# Minibinder substitutions against a glyoxalase-like protein

The target was a glyoxalase-like domain-containing protein from Actinomycetota.

Target sequence: MRFQIAVDAADPHRLADFWAAALGWAVEDHEPAVRAALEAGHADDTDVVTHNGRLAWSAAAAAVLPGSTREDSGRRLLFQAVPEAKAGKNRLHLDLSVGRDRLDAETERLTALGATVLYRVDEPAGFHVTLQDPEGNEFCVQ

Starting binder sequence: MEEFSEEELEKLIKIMVKQMFIHGNQEELIEAIKNGYLEPGSPKFREFLKRYYPYFLEELRRRRRRRRRR

Here is the predicted structure of the unmutated complex.
């Protein structure tokens, strides 16, 4: 059984940009598919936006691990526009493995991308930084 | 197969396009368009619906019946 991770978003393009940069992944290029759908009359102006100079779907964006295929579970983060705002703490989050030597540098890089640091833990049993992405989704760097 | 208005078929196709990008099927979407699988007048379109979207076709038929009764 394969799976994909879907994230509800207010701004799916902002989150796709953030998470692609955070993970060293790529924003999925939808322009060929969007263009084909528009040319065939299967999409209209309300379905499409221009983002970073490319045609994209107005309601969704994705970040993908370069070189992966649809057979690789977890290779794709799908961000889908929803009208509901986030309420409460998320029950799932990503743990980004960077190692102790890179923890401070990666935390600084992620905050420059738009993350917010919530707190740090540095104990004999382990270390991590808990952050929020630009829409307040919690994740850890360890 | 029930007759659908042009407007109903266009809505169906837009939903199918959305489902294909949700599942990461960008290349399949482009190929389906190029090969005429998303053209309402094509026998390929009816084949595509029966094979890949039977539930979706049933949902549209249910919505159409409710609208007509009201």
């Amino acid at each position: 059984m394969r799976f994909q991770i879907a994230v509800d978003a207010a701004d799916p393009h902002r989150l796709a940009d953030f998470w692609a940069a955070a993970l060293g992944w790529a924003v999925e290029d939808h322009e060929p598919a969007v263009r084909a759908a528009l040319e065939a009359g299967h999409a209209d102006d309300t379905d499409v936006v221009t983002h970073n100079g490319r045609l994209a779907w107005s309601a969704a964006a994705a970040a993908v691990l370069p070189g992966s295929t649809r057979e690789d579970s977890g290779r794709r983060l799908l961000f889908q526009a929803v009208p509901e705002a986030k309420a409460g703490k998320n029950r799932l989050h990503l743990d980004l493995s960077v190692g102790r030597d890179r923890l401070d540098a990666e935390t600084e890089r992620l905050t420059a991308l738009g993350a917010t640091v919530l707190y740090r833990v540095d104990e004999p049993a382990g270390f991590h930084v808990t952050l929020q992405d630009p829409e307040g989704n919690e994740f850890c760097v360890q | 197969m029930e007759e659908f208005s042009e407007e109903e078929l266009e809505k169906l196709i837009k939903i199918m396009v959305k489902q294909m990008f949700i599942h990461g099927n960008q290349e399949e979407l482009i190929e389906a368009i190029k090969n005429g699988y998303l053209e309402p007048g094509s026998p390929k379109f009816r084949e595509f619906l029966k094979r890949y979207y039977p539930y979706f076709l049933e949902e549209l038929r249910r919505r159409r019946r409710r609208r007509r009764r009201r």

All structures and binding effects described here were computed, not measured.

1. I30T replaced a binder isoleucine in helix 2 that lay against target P32 and A33. The predicted verdict on binding was neutral, and the starting sequence remained the working design. The threonine still met P32 and formed a hydrogen bond to the A33 backbone, which may have offset its smaller nonpolar surface.

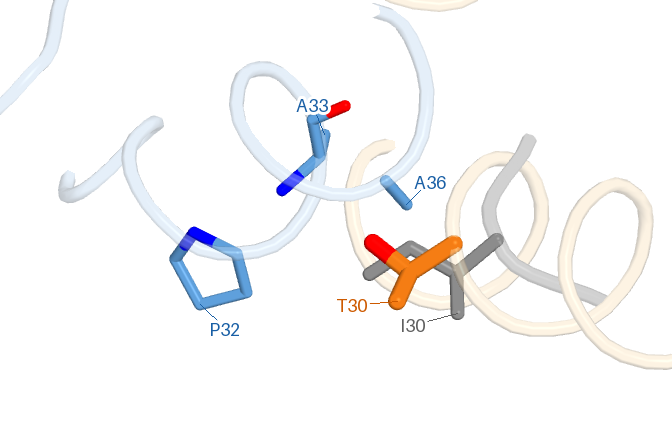
I30T beside target P32, A33 and A36, with the old side chain in gray, the new one in orange and target residues in blue. In every panel, a dashed line is a polar contact in that particular model; the description keeps to bonds found in a majority of the models.

2. I30V shortened the same binder isoleucine over target P32 and A33. The mutant was predicted to keep about the same affinity and was not adopted. Valine reached both residues, so a smaller branched side chain seemed sufficient on this target helix.

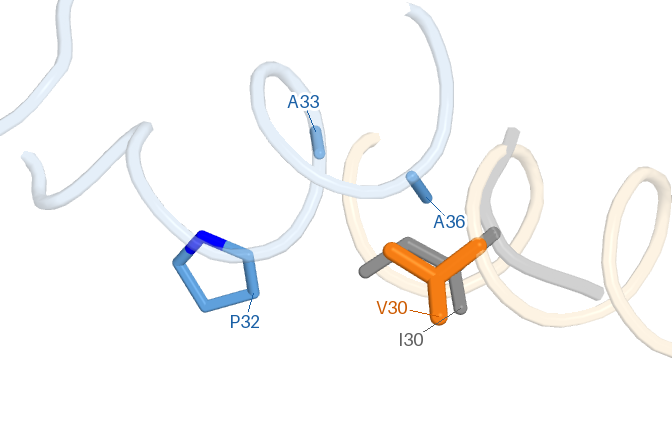
I30V with target P32, A33 and A36.

3. I33W and L38F put aromatic rings at two binder positions. I33, in helix 2, had rested against target A36, A37 and H42, while L38, in a loop, had touched H42 and made a backbone hydrogen bond to it. With both substitutions, the complex was expected to be far less stable, and they were discarded. No reliable binding mode emerged. The rings may have crowded the area around H42, though neither was tested alone.

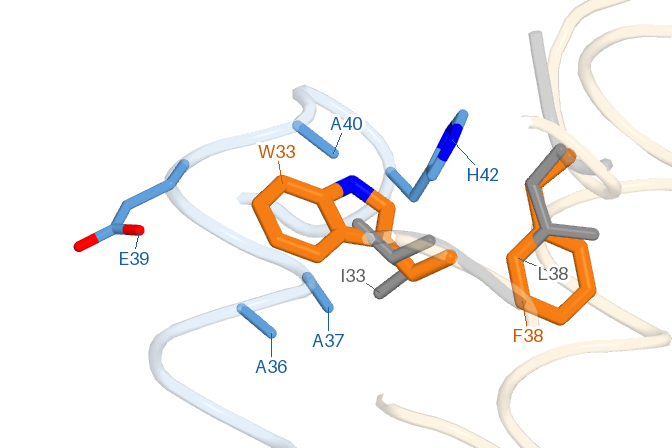
I33W and L38F near target A36, A37, A40 and H42.

4. I33A trimmed the binder side chain that covered target A36, A37 and H42. Binding was modelled as essentially unchanged, and the working design stayed as it was. Alanine reached only A36, and the salt bridge from binder E28 to target R70 disappeared. Binder N25, Q26 and L29 gained contacts with target R70, D29 and W57, respectively, perhaps compensating.

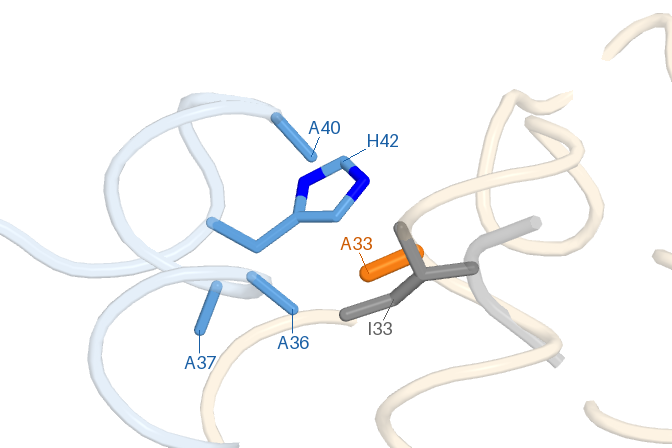
I33A near target A36, A37, A40 and H42.

5. I13Y and E39Y changed a binder helix 1 residue that leaned on target H42 and a loop residue that only grazed it. This mutant was predicted to lose much of its affinity and was dropped. It could not be placed on the target with confidence. As in mutant 3, added bulk around H42 was a plausible cause, but the effects of the tyrosines could not be separated.

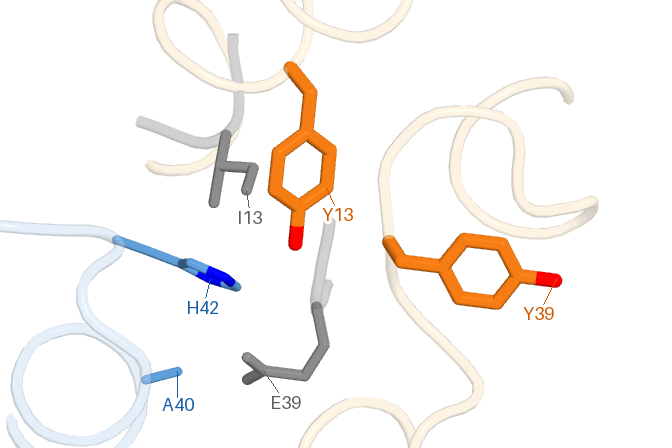
I13Y and E39Y beside target A40 and H42.

6. N25E and Q26L altered a binder loop residue at the fringe of target R70 and its helix 2 neighbor, which touched target H30. The complex was computed to be more stable, and this mutant became the working design. L26 lay against both H30 and E28 of the target, and binder E39 gained a hydrogen bond to target H42. E25 still only brushed R70, although its negative charge may have suited the nearby arginine. This comparison could not assign the gain to either substitution.

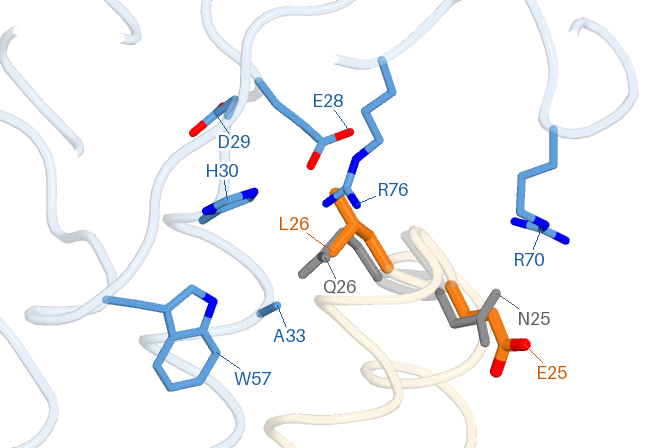
N25E and Q26L near target E28, H30 and R70.

7. V17A reduced a binder helix 1 valine that sat against target W57. The predicted effect on binding was strongly unfavorable, so valine was retained. The model gave no dependable arrangement of the complex. Such a large effect from so small a deletion suggested that a close nonpolar fit against the tryptophan was central to the interface.

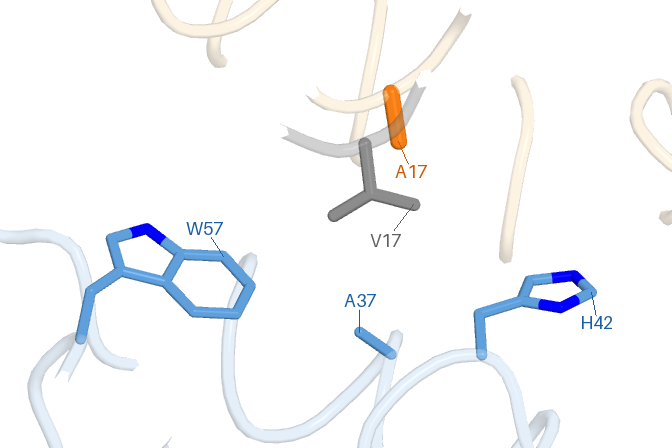
V17A with target A37, H42 and W57.

8. V17Q and I22L both changed binder helix 1. V17 had contacted target W57, while I22 had touched target L78 and made backbone hydrogen bonds to target Q4 and R76. A large loss of affinity was predicted, and neither substitution was kept. The binder had no well-defined placement. A longer, polar residue at position 17 could have spoiled the fit against W57, but a contribution from I22L could not be excluded.

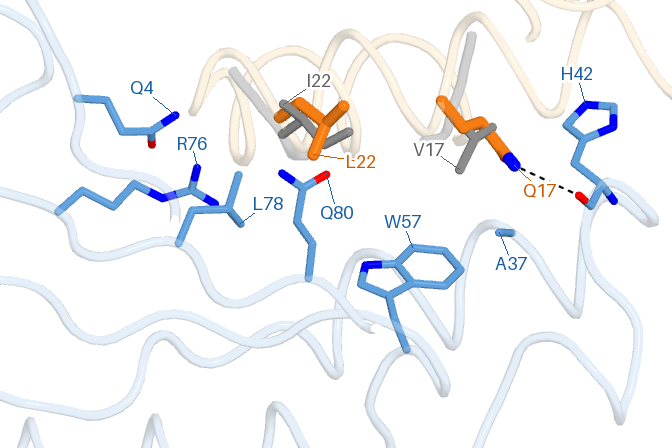
V17Q and I22L near target Q4, W57, R76 and L78.

9. L26Q restored the binder's original glutamine in place of the leucine lying against target E28 and H30. The complex was expected to be about as stable as before, and the working design kept L26. Glutamine contacted target H30 and A33. Since this mutant differed from the start only by N25E, the result hinted that E25 mattered more than L26 in mutant 6, although its marginal contact did not explain why.

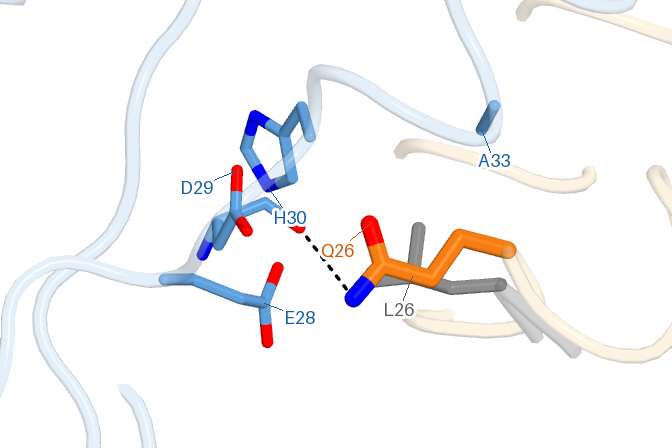
L26Q with target E28, D29, H30 and A33.

10. K14N and L26K removed the binder helix 1 lysine that formed salt bridges with target D44 and D47, and put a lysine where leucine had met target E28 and H30. The computed verdict was very unfavorable for binding, and the pair was rejected. No trustworthy complex was obtained. Losing the positive charge facing the aspartates was a likely reason, though the lysine at position 26 might also have been disruptive.

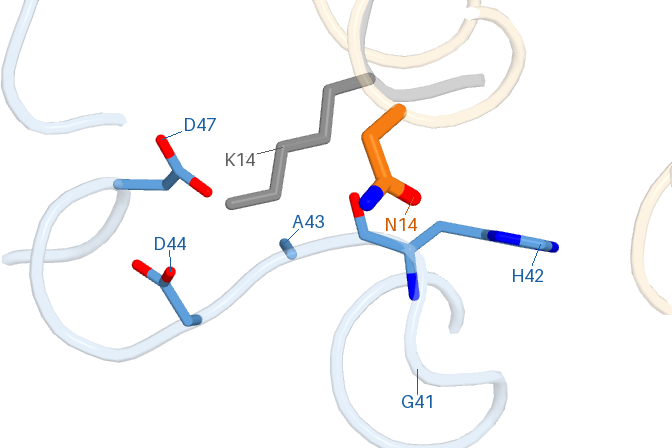
K14N beside target H42, D44 and D47.

11. L26N and L29V shortened two leucines in binder helix 2. The first had contacted target E28 and H30, and the second had only skimmed target A33 and W57. The mutant was predicted to lose affinity and was set aside. N26 formed a hydrogen bond to target E28 but no longer met H30, and V29 just grazed A33. Binder K14 also lost its salt bridge to target D47. Leucine and glutamine at position 26 had both reached H30, so asparagine may have been too short, but L29V could have shared the blame.

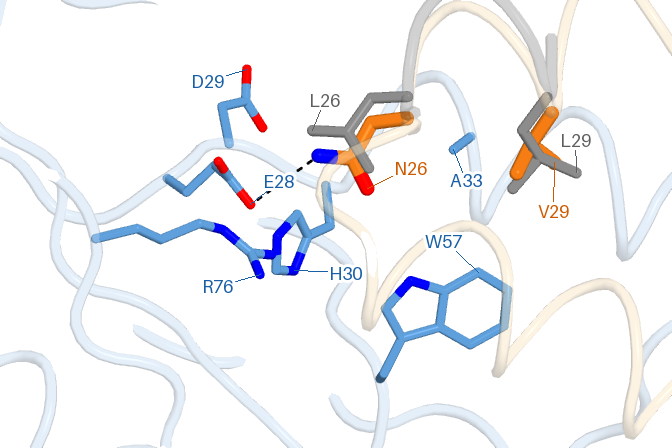
L26N and L29V near target E28, H30, A33 and W57.

12. E28V replaced the binder helix 2 glutamate that formed a salt bridge with target R70. The modelled complex was much less stable, and the glutamate stayed. The binder could not be positioned reliably. Valine cannot pair with arginine, but mutant 4 had lost this bridge without an overall penalty. The loss of negative charge in the area, or valine's weaker preference for helices, may therefore have mattered too.

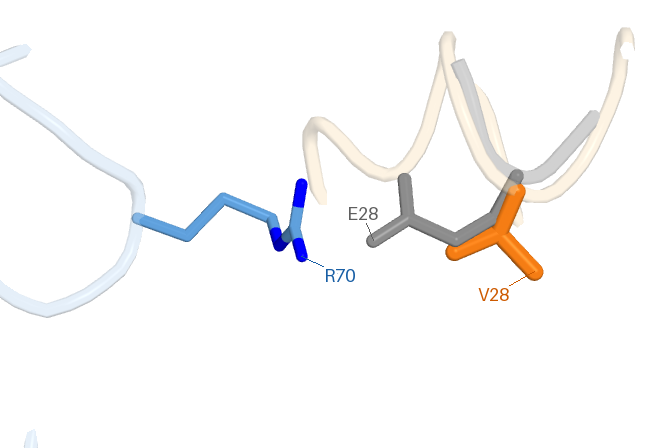
E28V opposite target R70.

13. E25D and L29N changed binder residues with only glancing contacts, E25 with target R70 and L29 with target A33 and W57. The predicted effect on binding was severely unfavorable, and the working design was unchanged. No convincing binding mode was found, which the faint original contacts did not explain. A polar residue at position 29 might have disturbed the binder's own packing, though it was not tested separately.

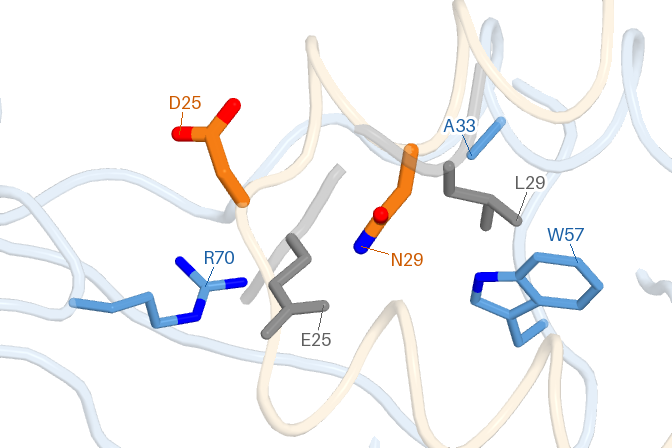
E25D and L29N near target A33, W57 and R70.

14. V17A and E28Q combined a smaller binder side chain at target W57 with a neutral replacement for the glutamate paired with target R70. The mutant was expected to lose a great deal of affinity and was not carried forward. Its placement on the target was uncertain. V17A alone had done the same, so little could be learned about E28Q.

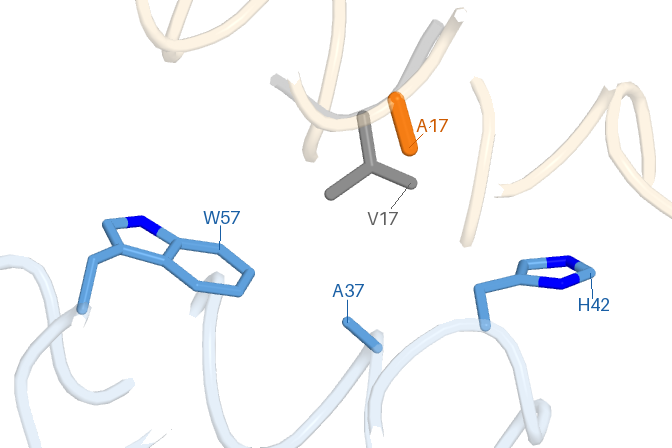
V17A shown with target A37, H42 and W57.

15. F21T replaced a binder helix 1 phenylalanine that lay against target W57 and A60 and made a backbone hydrogen bond to target R76. The complex was predicted to be more stable, and the substitution joined N25E and Q26L in the working design. Threonine gave up A60 but kept the R76 bond, and it both touched W57 and formed a hydrogen bond to it. Binder I22 also reached target Q80. A compact, uncharged hydroxyl side chain apparently suited this spot better than a large ring.

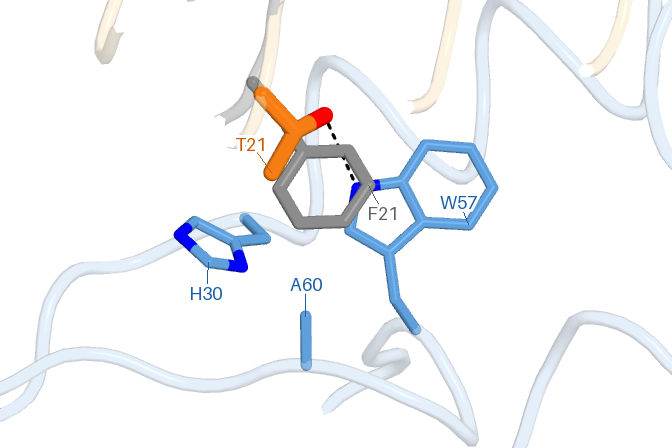
F21T with target H30, W57 and A60.

16. T21D put aspartate in place of the binder threonine that touched target W57 and was hydrogen-bonded to W57 and, through the backbone, to target R76. The computed verdict on binding was sharply unfavorable, and threonine was kept. No credible complex resulted. Aspartate is similar in size, so the cost of shielding its charge from water beside W57 was a likely cause.

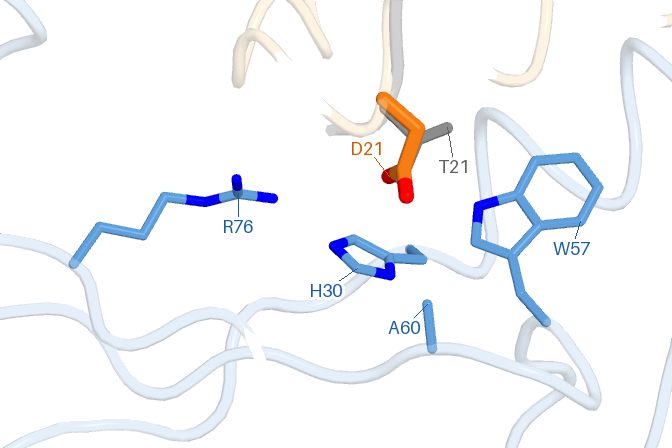
T21D near target H30, W57, A60 and R76.

17. I13A and T21S shrank two binder helix 1 residues, the isoleucine against target H42 and the threonine at target W57 and R76. The mutant was predicted to lose affinity and was not adopted. A13 still touched H42, and S21 preserved the threonine's contacts. Elsewhere, binder I22 lost target Q80, binder I33 lost H42, and binder K18 took over the salt bridge to target D47 from K14. The smaller side chains may have loosened the fit, but neither could be singled out.

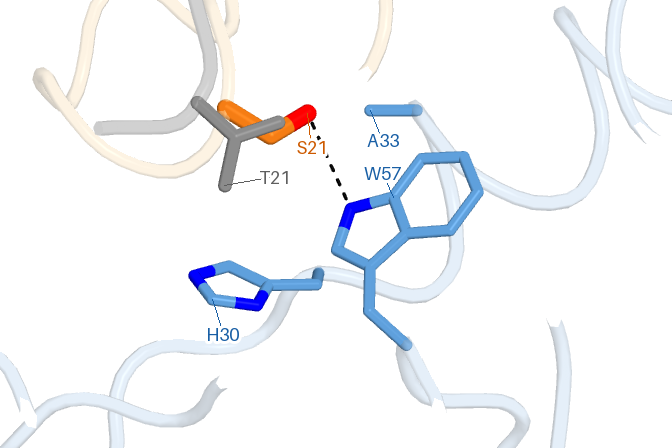
T21S with target H30, A33 and W57.

18. K18L and I22K changed two residues in binder helix 1. K18 had made no consistent target contact, while I22 had touched target L78 and Q80 and made backbone hydrogen bonds to target Q4 and R76. The complex was modelled as more stable, and both substitutions entered the working design. L18 settled against target W57 and A59. K22 kept the backbone bonds, lay along target A60 and L78, and formed a hydrogen bond to Q80. Leucine probably extended the nonpolar cover of W57, while lysine offered a hydrocarbon stem with a polar tip, though their contributions were not separated.

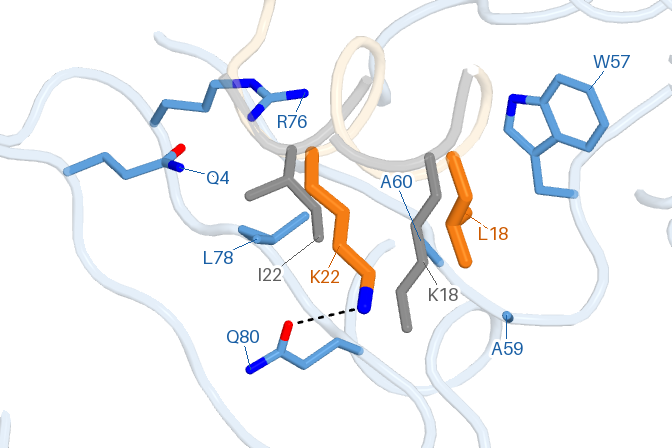
K18L and I22K near target W57, A59, A60, L78 and Q80.

Mutant 18 was the best design overall, carrying K18L, F21T, I22K, N25E and Q26L. It was predicted to bind far better than the starting design, with a confidently modelled interface.

Final binder sequence: MEEFSEEELEKLIKIMVLQMTKHGELEELIEAIKNGYLEPGSPKFREFLKRYYPYFLEELRRRRRRRRRR

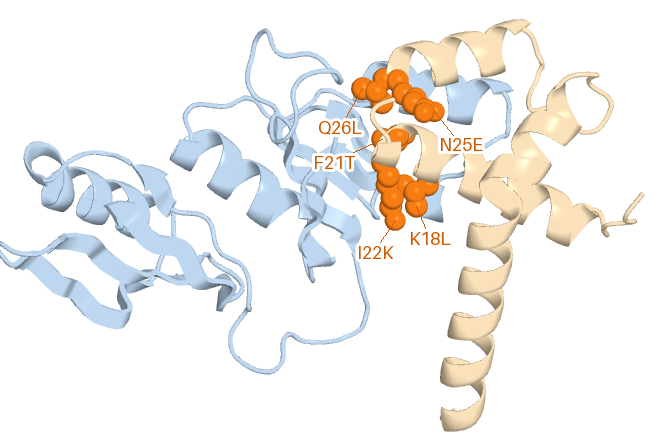
The final complex, with the target in pale blue, the binder in pale orange and the side chains that differ from the start as orange spheres.

The predictions favored a close fit of binder helix 1 around target W57, with valine at position 17 and a compact, uncharged hydroxyl residue, preferably threonine, at 21. Leucine at 18 and lysine at 22 were favored as a pair, extending the interface to target A59, A60 and Q80 while preserving the backbone bonds to target Q4 and R76. The preferred designs also had charges that complemented the target, with binder K14 facing D44 and D47, and binder E25 and E28 near R70.

Binder helix 2 was more tolerant in places. Position 26 accepted leucine or glutamine, both long enough to reach target H30. Position 30 accepted isoleucine, valine or threonine, and position 33 accepted alanine as well as isoleucine.

The predictions argued most directly against alanine at binder position 17, aspartate at 21 and valine at 28. Paired substitutions suggested, less certainly, avoiding aromatic bulk around target H42, loss of the positive charge at binder position 14, and replacement of binder L29 with a shorter or polar residue.